Target, a bacterial DNA primase (possibly a single domain): MPVDNSKLARWQSLDAAMVLKALADYAKEDQSYVPRLDTRSSRWHASAAGNDFEILCTGPKFWDDRANCGGGGALDLAMHLFGISFKKAARLLAERNL

Starting binder, a nanobody: DVQLVESGGGSVQAGGSLRLSCAASGRTIRNYLMAWFRQAPGKEREFVVAIAQIFGKTSYADSVKGRFTISVDNAKDTVYLQMNSLKPEDTAVYYCAADDSFNITSRGKFYWGLGTQVTVSS

A model of the two together, with the target as the first chain:
Amino acid sequence: MPVDNSKLARWQSLDAAMVLKALADYAKEDQSYVPRLDTRSSRWHASAAGNDFEILCTGPKFWDDRANCGGGGALDLAMHLFGISFKKAARLLAERNL
Amino acid sequence: DVQLVESGGGSVQAGGSLRLSCAASGRTIRNYLMAWFRQAPGKEREFVVAIAQIFGKTSYADSVKGRFTISVDNAKDTVYLQMNSLKPEDTAVYYCAADDSFNITSRGKFYWGLGTQVTVSS
């Protein structure tokens, strides 16, 4: 299915924690996390496709605390969690009704 | 848009130190991915360090770990690069960069400064 610019723009703006919960096999917020720099930040333990992740989320932005890298938007997060191409990530988001 | 102006470059002998500054204007930099890149003559621009302030995280290229330190003064919208134990291999034009999207799939959205020359003589 072709991906249009309105879908790309929407996926770029989606909340990262919401996308993480929608995509991961398991996602649990770390209730002991106290954000120091942005009060909107949350920390999540998640697993996807047999891998475990520690993800910080603030709005659409995320940081992987184990891999020491980050990204922004639902496509970046899907590509990161599953190690898949942009095209596969777009298809996954569409299939998940995101 | 954000405008970036680097300063603090110069010439030093190997083993010396320099501190680069990157003054930002137009927008506050707190929500940006701020980074330093460098480019030596005849080489491609290479990553040096990035800071993601909203997460309190930094990522350093292996070649500079332990020698370079990035820091930020949000009141002045200024990013610093403290460079210690400089080597001739560190000779390059150093560029400050800013990315408000954190979007690794849109590599052309970085805002770039004009660069500052660092020369390390043996």

The site on the target combined strands (Leu56 to Thr58, Lys61 to Trp63, Asn68, Gly70 to Gly72), helices (including Gln12, Leu75, Asp76, Met79 and Phe86) and loops (including Leu37, Asp38 and Asp65). Residues were numbered sequentially along each chain, not by antibody convention. Nothing was measured in a lab: every structure and outcome was computed.

## Trial 1: F55M

Binder Phe55, in CDR2, had no assignable contacts because the starting nanobody could not be placed reliably on the target. In a word, the prediction for F55M was worse. The variant's placement was also uncertain, leaving the cause open.

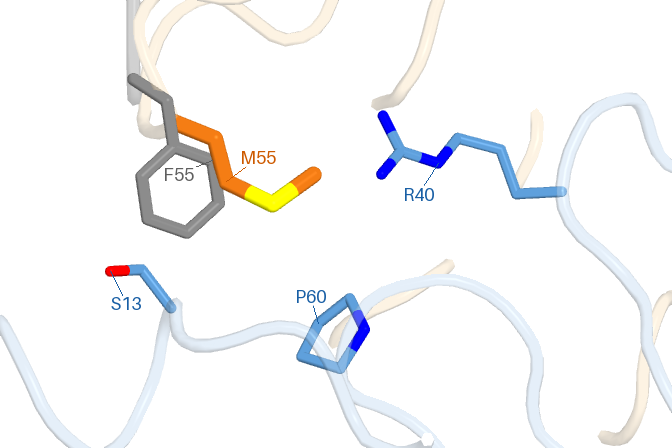
F55M near target Ser13, Arg40 and Pro60, with the old binder laid onto the new pose (old side chain gray, new orange, target blue). Each close-up shows one of several predicted models, with close polar atoms joined by dashes; the text counts only contacts that most of the models share.

## Trial 2: F102E

Binder Phe102, in CDR3 and also without known partners, became glutamate. Compared with the parent sequence (the best design so far), F102E produced looser predicted binding. No dependable pose emerged to explain why.

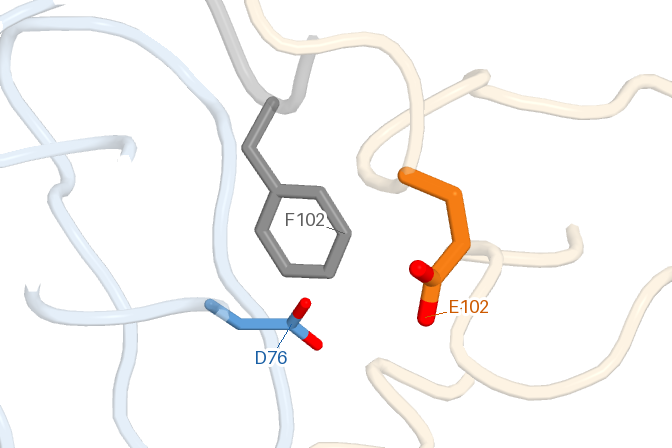
F102E near target Asp76, with the old binder laid onto the new pose.

## Trial 3: N103F and I104V

Binder Asn103 and Ile104, their contacts undefined, changed together. These mutations within CDR3 were predicted to disfavor binding. The complex stayed unresolved, and neither could be blamed alone.

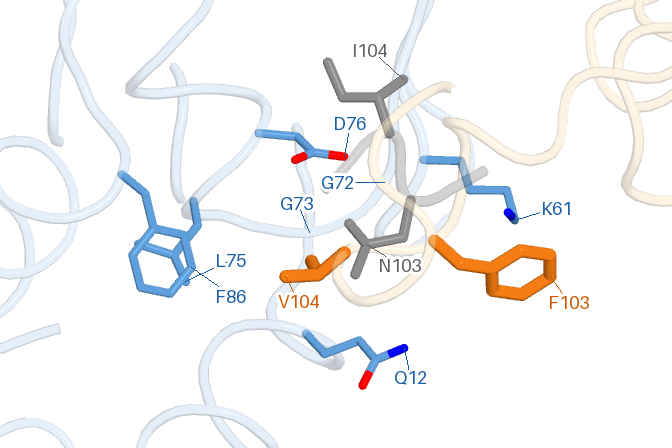
N103F and I104V near target Gln12, Gly72, Leu75 and Asp76.

## Trial 4: F55L and S59H

Binder Phe55 and Ser59, both in the still unplaced CDR2, became leucine and histidine. The variant was one to drop, predicted to bind worse. It offered no trustworthy contacts to interpret.

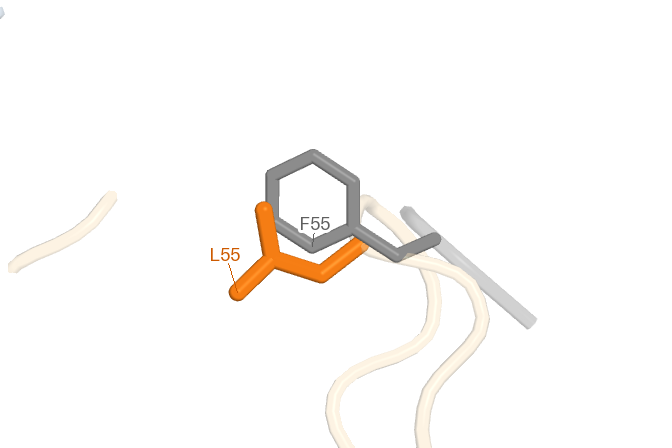
F55L, with the old binder laid onto the new pose and no target residue close enough to draw.

## Trial 5: S59D

Binder Ser59, with no established partner, became aspartate. Put simply, S59D made the modelled binder stick less tightly. Its position remained uncertain, and the starting design was still the parent sequence.

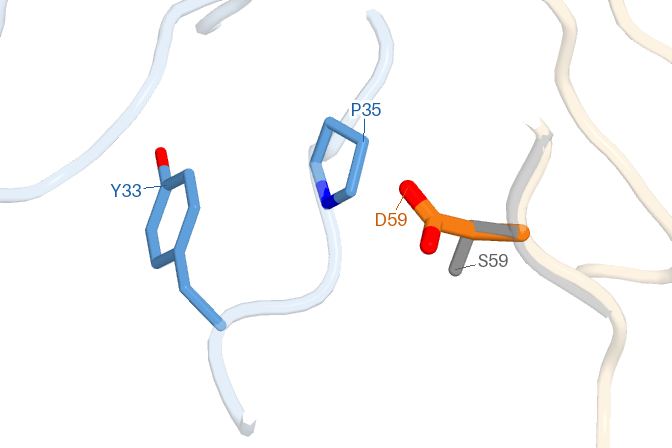
S59D near target Tyr33 and Pro35, with the old binder laid onto the new pose.

## Trial 6: T105I

Binder Thr105 in CDR3, its contacts unknown, became the more hydrophobic isoleucine. T105I improved predicted binding and was kept. A well-defined pose appeared, with Ile105 resting against target Asp76 and Met79 and making a backbone hydrogen bond to Asp76. The added nonpolar surface may have helped seat the loop on this helix.

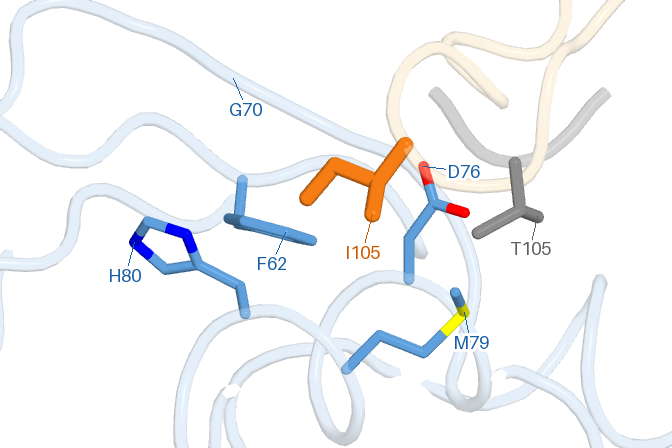
T105I near target Asp76, Met79 and His80, with the old binder laid onto the new pose.

## Trial 7: N103D

Binder Asn103, which hydrogen-bonded to target Gln12, became aspartate. Summed up briefly, the computed result was much worse. The pose was no longer reliable. Since the two side chains are similar in shape, a plausible cause was the new negative charge near target Asp76.

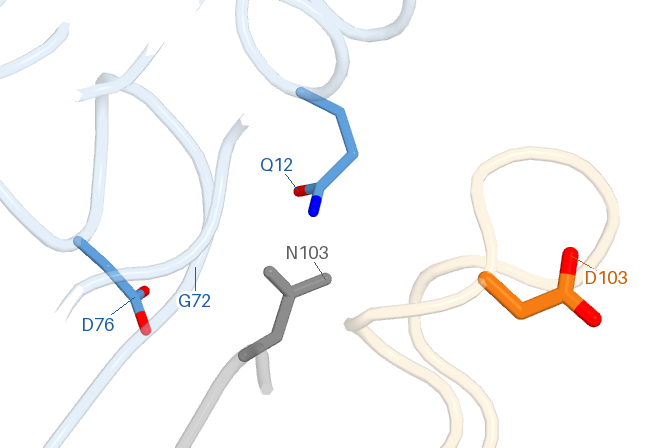
N103D laid onto the earlier pose, near target Gln12, Gly72 and Asp76.

## Trial 8: F55D

Binder Phe55 lay across target Leu56, Cys57, Thr58, Lys61, Phe62 and Trp63 before becoming aspartate. Compared with the parent sequence, F55D produced far looser predicted binding. The nanobody lost its defined placement, probably because a short, charged group could not replace a ring covering this largely nonpolar patch.

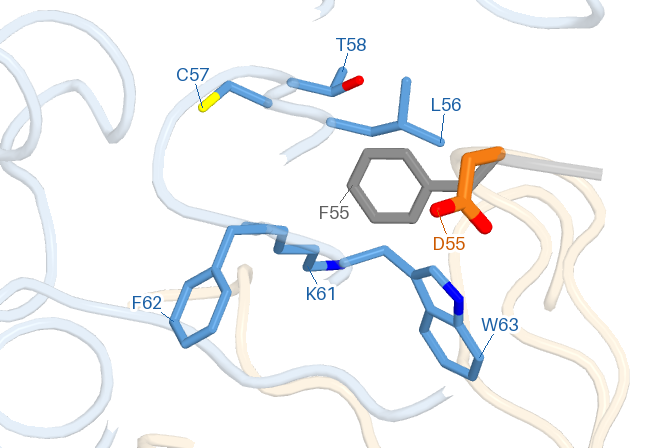
F55D laid onto the earlier pose, near target Leu56 to Thr58 and Lys61 to Trp63.

## Trial 9: I54W

Binder Ile54, in contact with target Thr58 and Lys61, became tryptophan. This mutation within CDR2 was predicted to disfavor binding. No dependable pose remained; the indole may have been too bulky for the space.

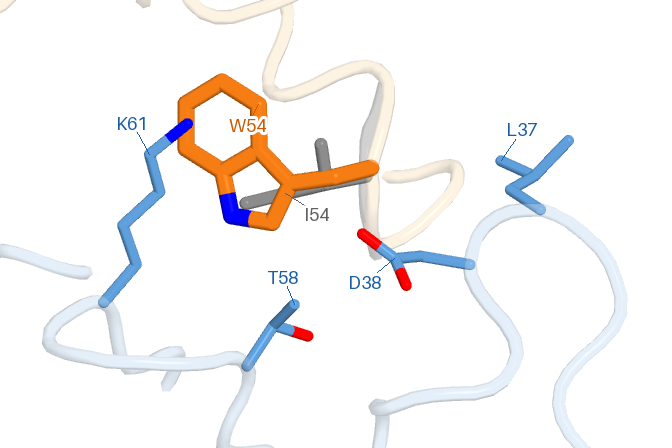
I54W near target Leu37, Asp38, Thr58 and Lys61.

## Trial 10: F102W

Binder Phe102 touched target Lys61 and Gly71 and shared a backbone-to-backbone hydrogen bond with Gly72. The F102W variant was a keeper, predicted to bind better. Tryptophan retained those contacts, although binder Asp100 lost its backbone hydrogen bond to target Lys61. A broader ring may have covered the flat glycine surface more fully.

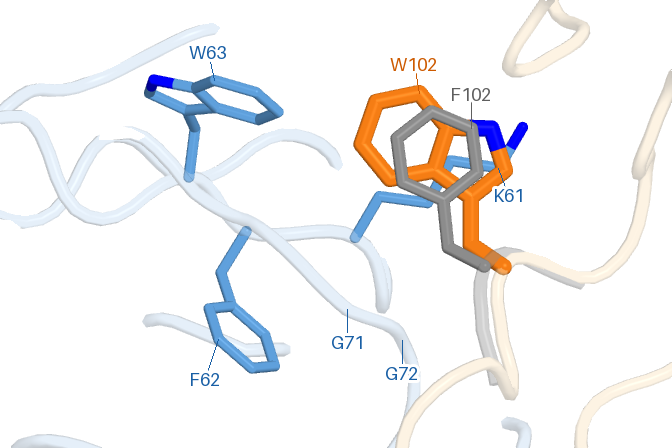
F102W near target Lys61, Trp63, Gly71 and Gly72.

## Trial 11: Q53V and N103S

Binder Gln53, which grazed target Leu37 from CDR2, became valine, while binder Asn103, hydrogen-bonded to target Gln12, became serine. Put simply, the pair made the modelled binder stick more tightly, and both were carried forward.

Val53 still only brushed Leu37, and Ser103 lightly touched target Gln12, Gly72 and Asp76. Binder Ile54 gained target Asp38, and binder Ile105 gained target Phe86. Target Lys61 recovered its bond to binder Asp100 but lost contact with binder Ile54 and Phe55. These scattered shifts singled out neither mutation.

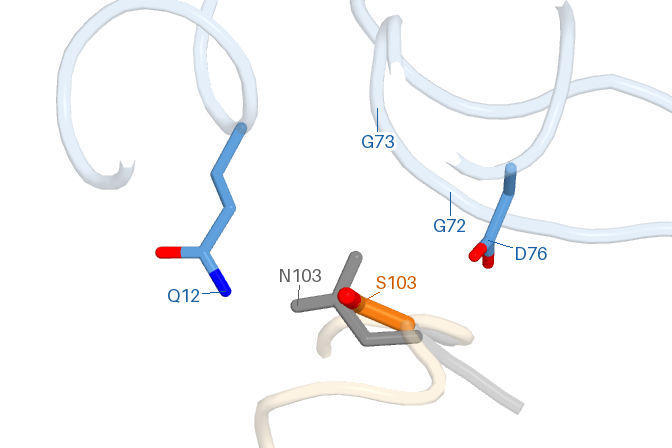
N103S near target Gln12, Gly72, Gly73 and Asp76.

## Trial 12: I105N

Binder Ile105, now against target Leu75 and Phe86, became asparagine. I105N greatly weakened predicted binding. Yet Asn105 touched target Met79 and Phe86 and made a backbone hydrogen bond to Asp76, which also gained a bond from binder Ser103. Losing nonpolar surface may have mattered in this particular sequence, but the contacts did not explain so large a drop.

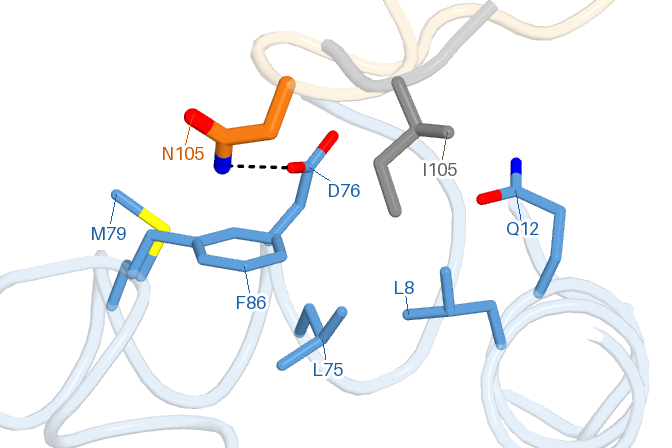
I105N near target Leu75, Asp76, Met79 and Phe86.

## Trial 13: D99S

Binder Asp99, a CDR3 residue with no consistent target contact, became serine. In a word, the prediction was better, and D99S joined the parent sequence. Ser99 had no steady partner either. Target Phe62 traded binder Phe55 for Trp102, while binder Ile54 and Ile105 lost target Thr58 and Phe86, respectively. The benefit was presumably indirect, through loop shape or charge.

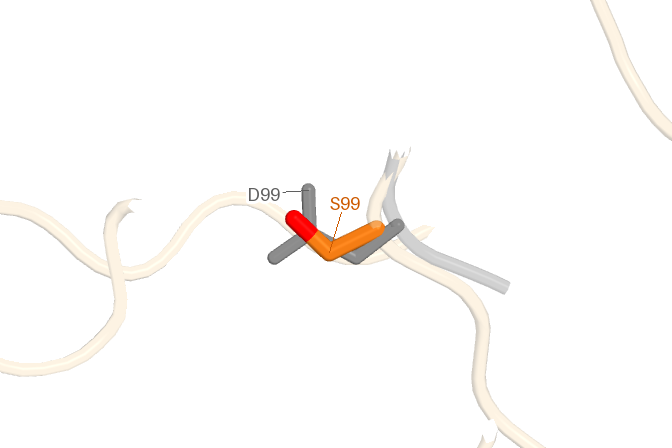
D99S, with no target residue close enough to draw.

## Trial 14: V53Q and I105L

Binder Val53, skimming target Leu37, reverted to glutamine, and binder Ile105, against target Met79, became leucine. Compared with the parent sequence, the pair produced tighter predicted binding and was kept.

Gln53 remained peripheral. Leu105 contacted target Asp76 and Met79, with a backbone hydrogen bond to Asp76. Binder Ile54 exchanged target Asp38 for Thr58 and Lys61, binder Phe55 regained Lys61, and binder Trp102 lost target Phe62. Leucine may have fitted the helix better, but its effect was not isolated.

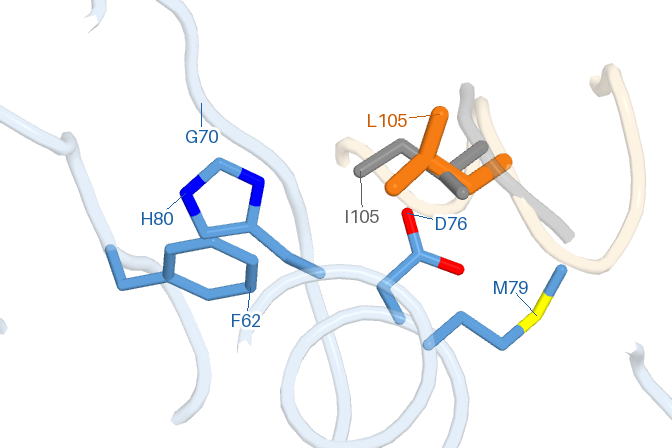
I105L near target Asp76, Met79 and His80.

## Trial 15: L105N

Binder Leu105, seated on target Asp76 and Met79, became asparagine. This mutation within CDR3 had a roughly neutral influence on predicted binding, so leucine stayed.

Asn105 kept Met79 and the backbone bond, added a side-chain hydrogen bond to Asp76, and reached target Phe86, as did binder Arg107. Binder Ser103 lost its bond to target Gly72, and binder Ser106 lost target Leu75 and a backbone bond to Asp76. Gains and losses may have cancelled. Set beside trial 12, this suggested that asparagine's cost depended on the surrounding sequence.

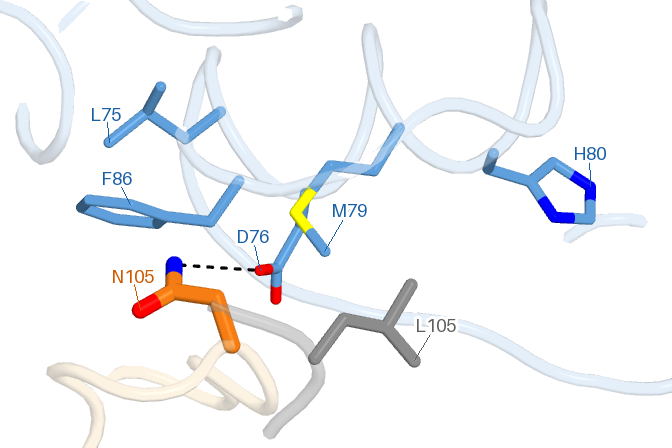
L105N near target Leu75, Asp76, Met79 and Phe86.

## Trial 16: R30H and A52W

Binder Arg30 in CDR1, just reaching target Leu37, became histidine, and binder Ala52 in CDR2, against target Trp63, became tryptophan. The variant was one to drop, predicted to bind far worse.

His30 had no stable contact, while Trp52 touched target Trp63 and Gly70. Although contacts appeared elsewhere, binder Ile54 lost target Lys61, binder Lys57 lost target Leu56, and binder Thr58 lost its backbone bond to target Asn68. The large ring may have displaced CDR2, though R30H could also have contributed.

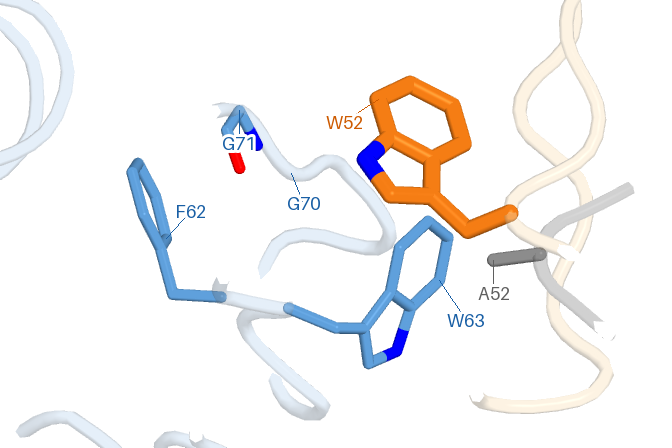
A52W near target Phe62, Trp63, Gly70 and Gly71.

## Trial 17: A52V and W102Y

Binder Ala52, beside target Trp63, became valine. Binder Trp102, lying on target Lys61 and Gly71 and backbone-bonded to Gly72, became tyrosine. Put simply, the pair made the modelled binder stick much less tightly. No reliable pose survived. Crowding at 52, a smaller and more polar ring at 102, or both could have been responsible.

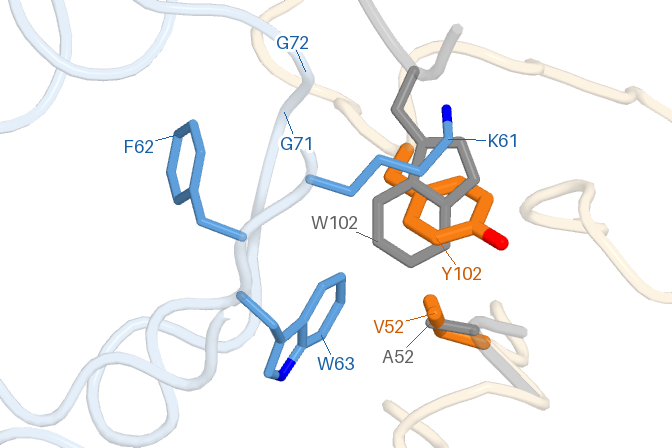
W102Y and A52V near target Lys61, Trp63, Gly71 and Gly72.

## Trial 18: K57R and S59D

Binder Lys57 in CDR2 lay along target Leu56 and Trp63 and formed a salt bridge with Asp65. Binder Ser59 touched target Trp63 and Asn68, hydrogen-bonding to the latter's backbone. Together, K57R and S59D weakened predicted binding.

Arg57 kept lysine's contacts but approached the like-charged target Arg43, and Asp59 lost Asn68. Either could have outweighed a new contact between binder Leu105 and target His80. S59D alone had also fared worse in trial 5.

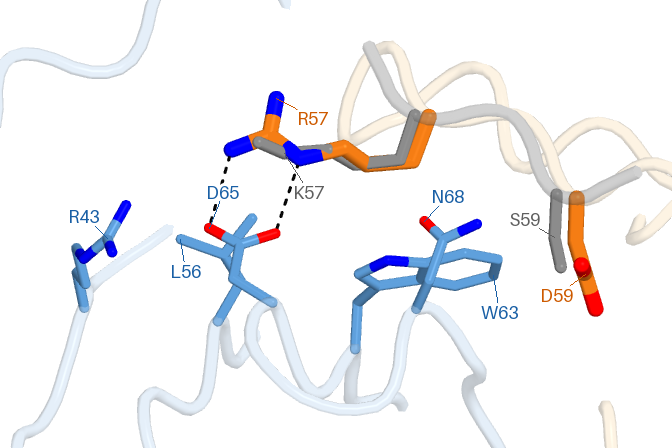
K57R and S59D near target Arg43, Leu56, Trp63, Asp65 and Asn68.

## The resulting design

The best design came from trial 14. It carried D99S, F102W, N103S and T105L, had a confidently modelled interface, and was predicted to bind far better than the start.

Final sequence: DVQLVESGGGSVQAGGSLRLSCAASGRTIRNYLMAWFRQAPGKEREFVVAIAQIFGKTSYADSVKGRFTISVDNAKDTVYLQMNSLKPEDTAVYYCAASDSWSILSRGKFYWGLGTQVTVSS

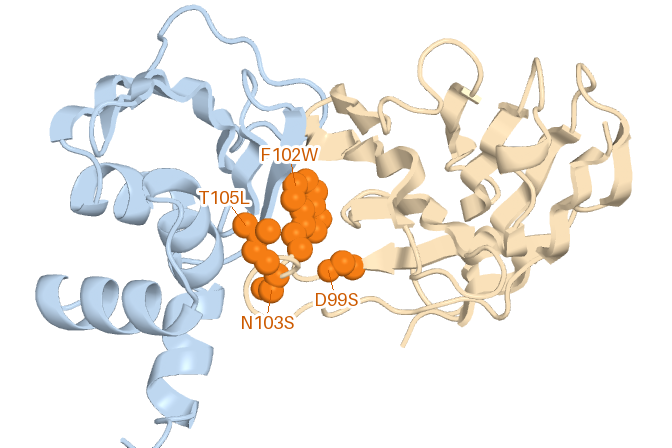
The final complex, with the target pale blue, the binder pale orange and side chains differing from the start as orange spheres.

## What the predictions favored

Against the target's strands, the predictions favored a CDR2 with aromatic Phe55 spread over the patch around target Leu56 and Trp63, and aliphatic Ile54 beside it. Binder Lys57 paired with target Asp65, while small side chains at 52 and 59 accommodated target Trp63.

In CDR3, they favored tryptophan at 102, over target Lys61 and Gly71, and serine over aspartate at 99. Binder Ser103 and Arg107 hydrogen-bonded to target Gln12, and the backbone of binder residues 104 to 106 engaged target Asp76. Leucine or isoleucine at 105 suited target Met79, with asparagine tolerated in only one of two backgrounds.

The predictions argued against acidic residues at binder positions 55, 59, 102 and 103, removing the ring at 55, and tryptophan at 54. Larger residues at 52, arginine at 57 and tyrosine at 102 were also suspect, though each was tried only alongside another mutation.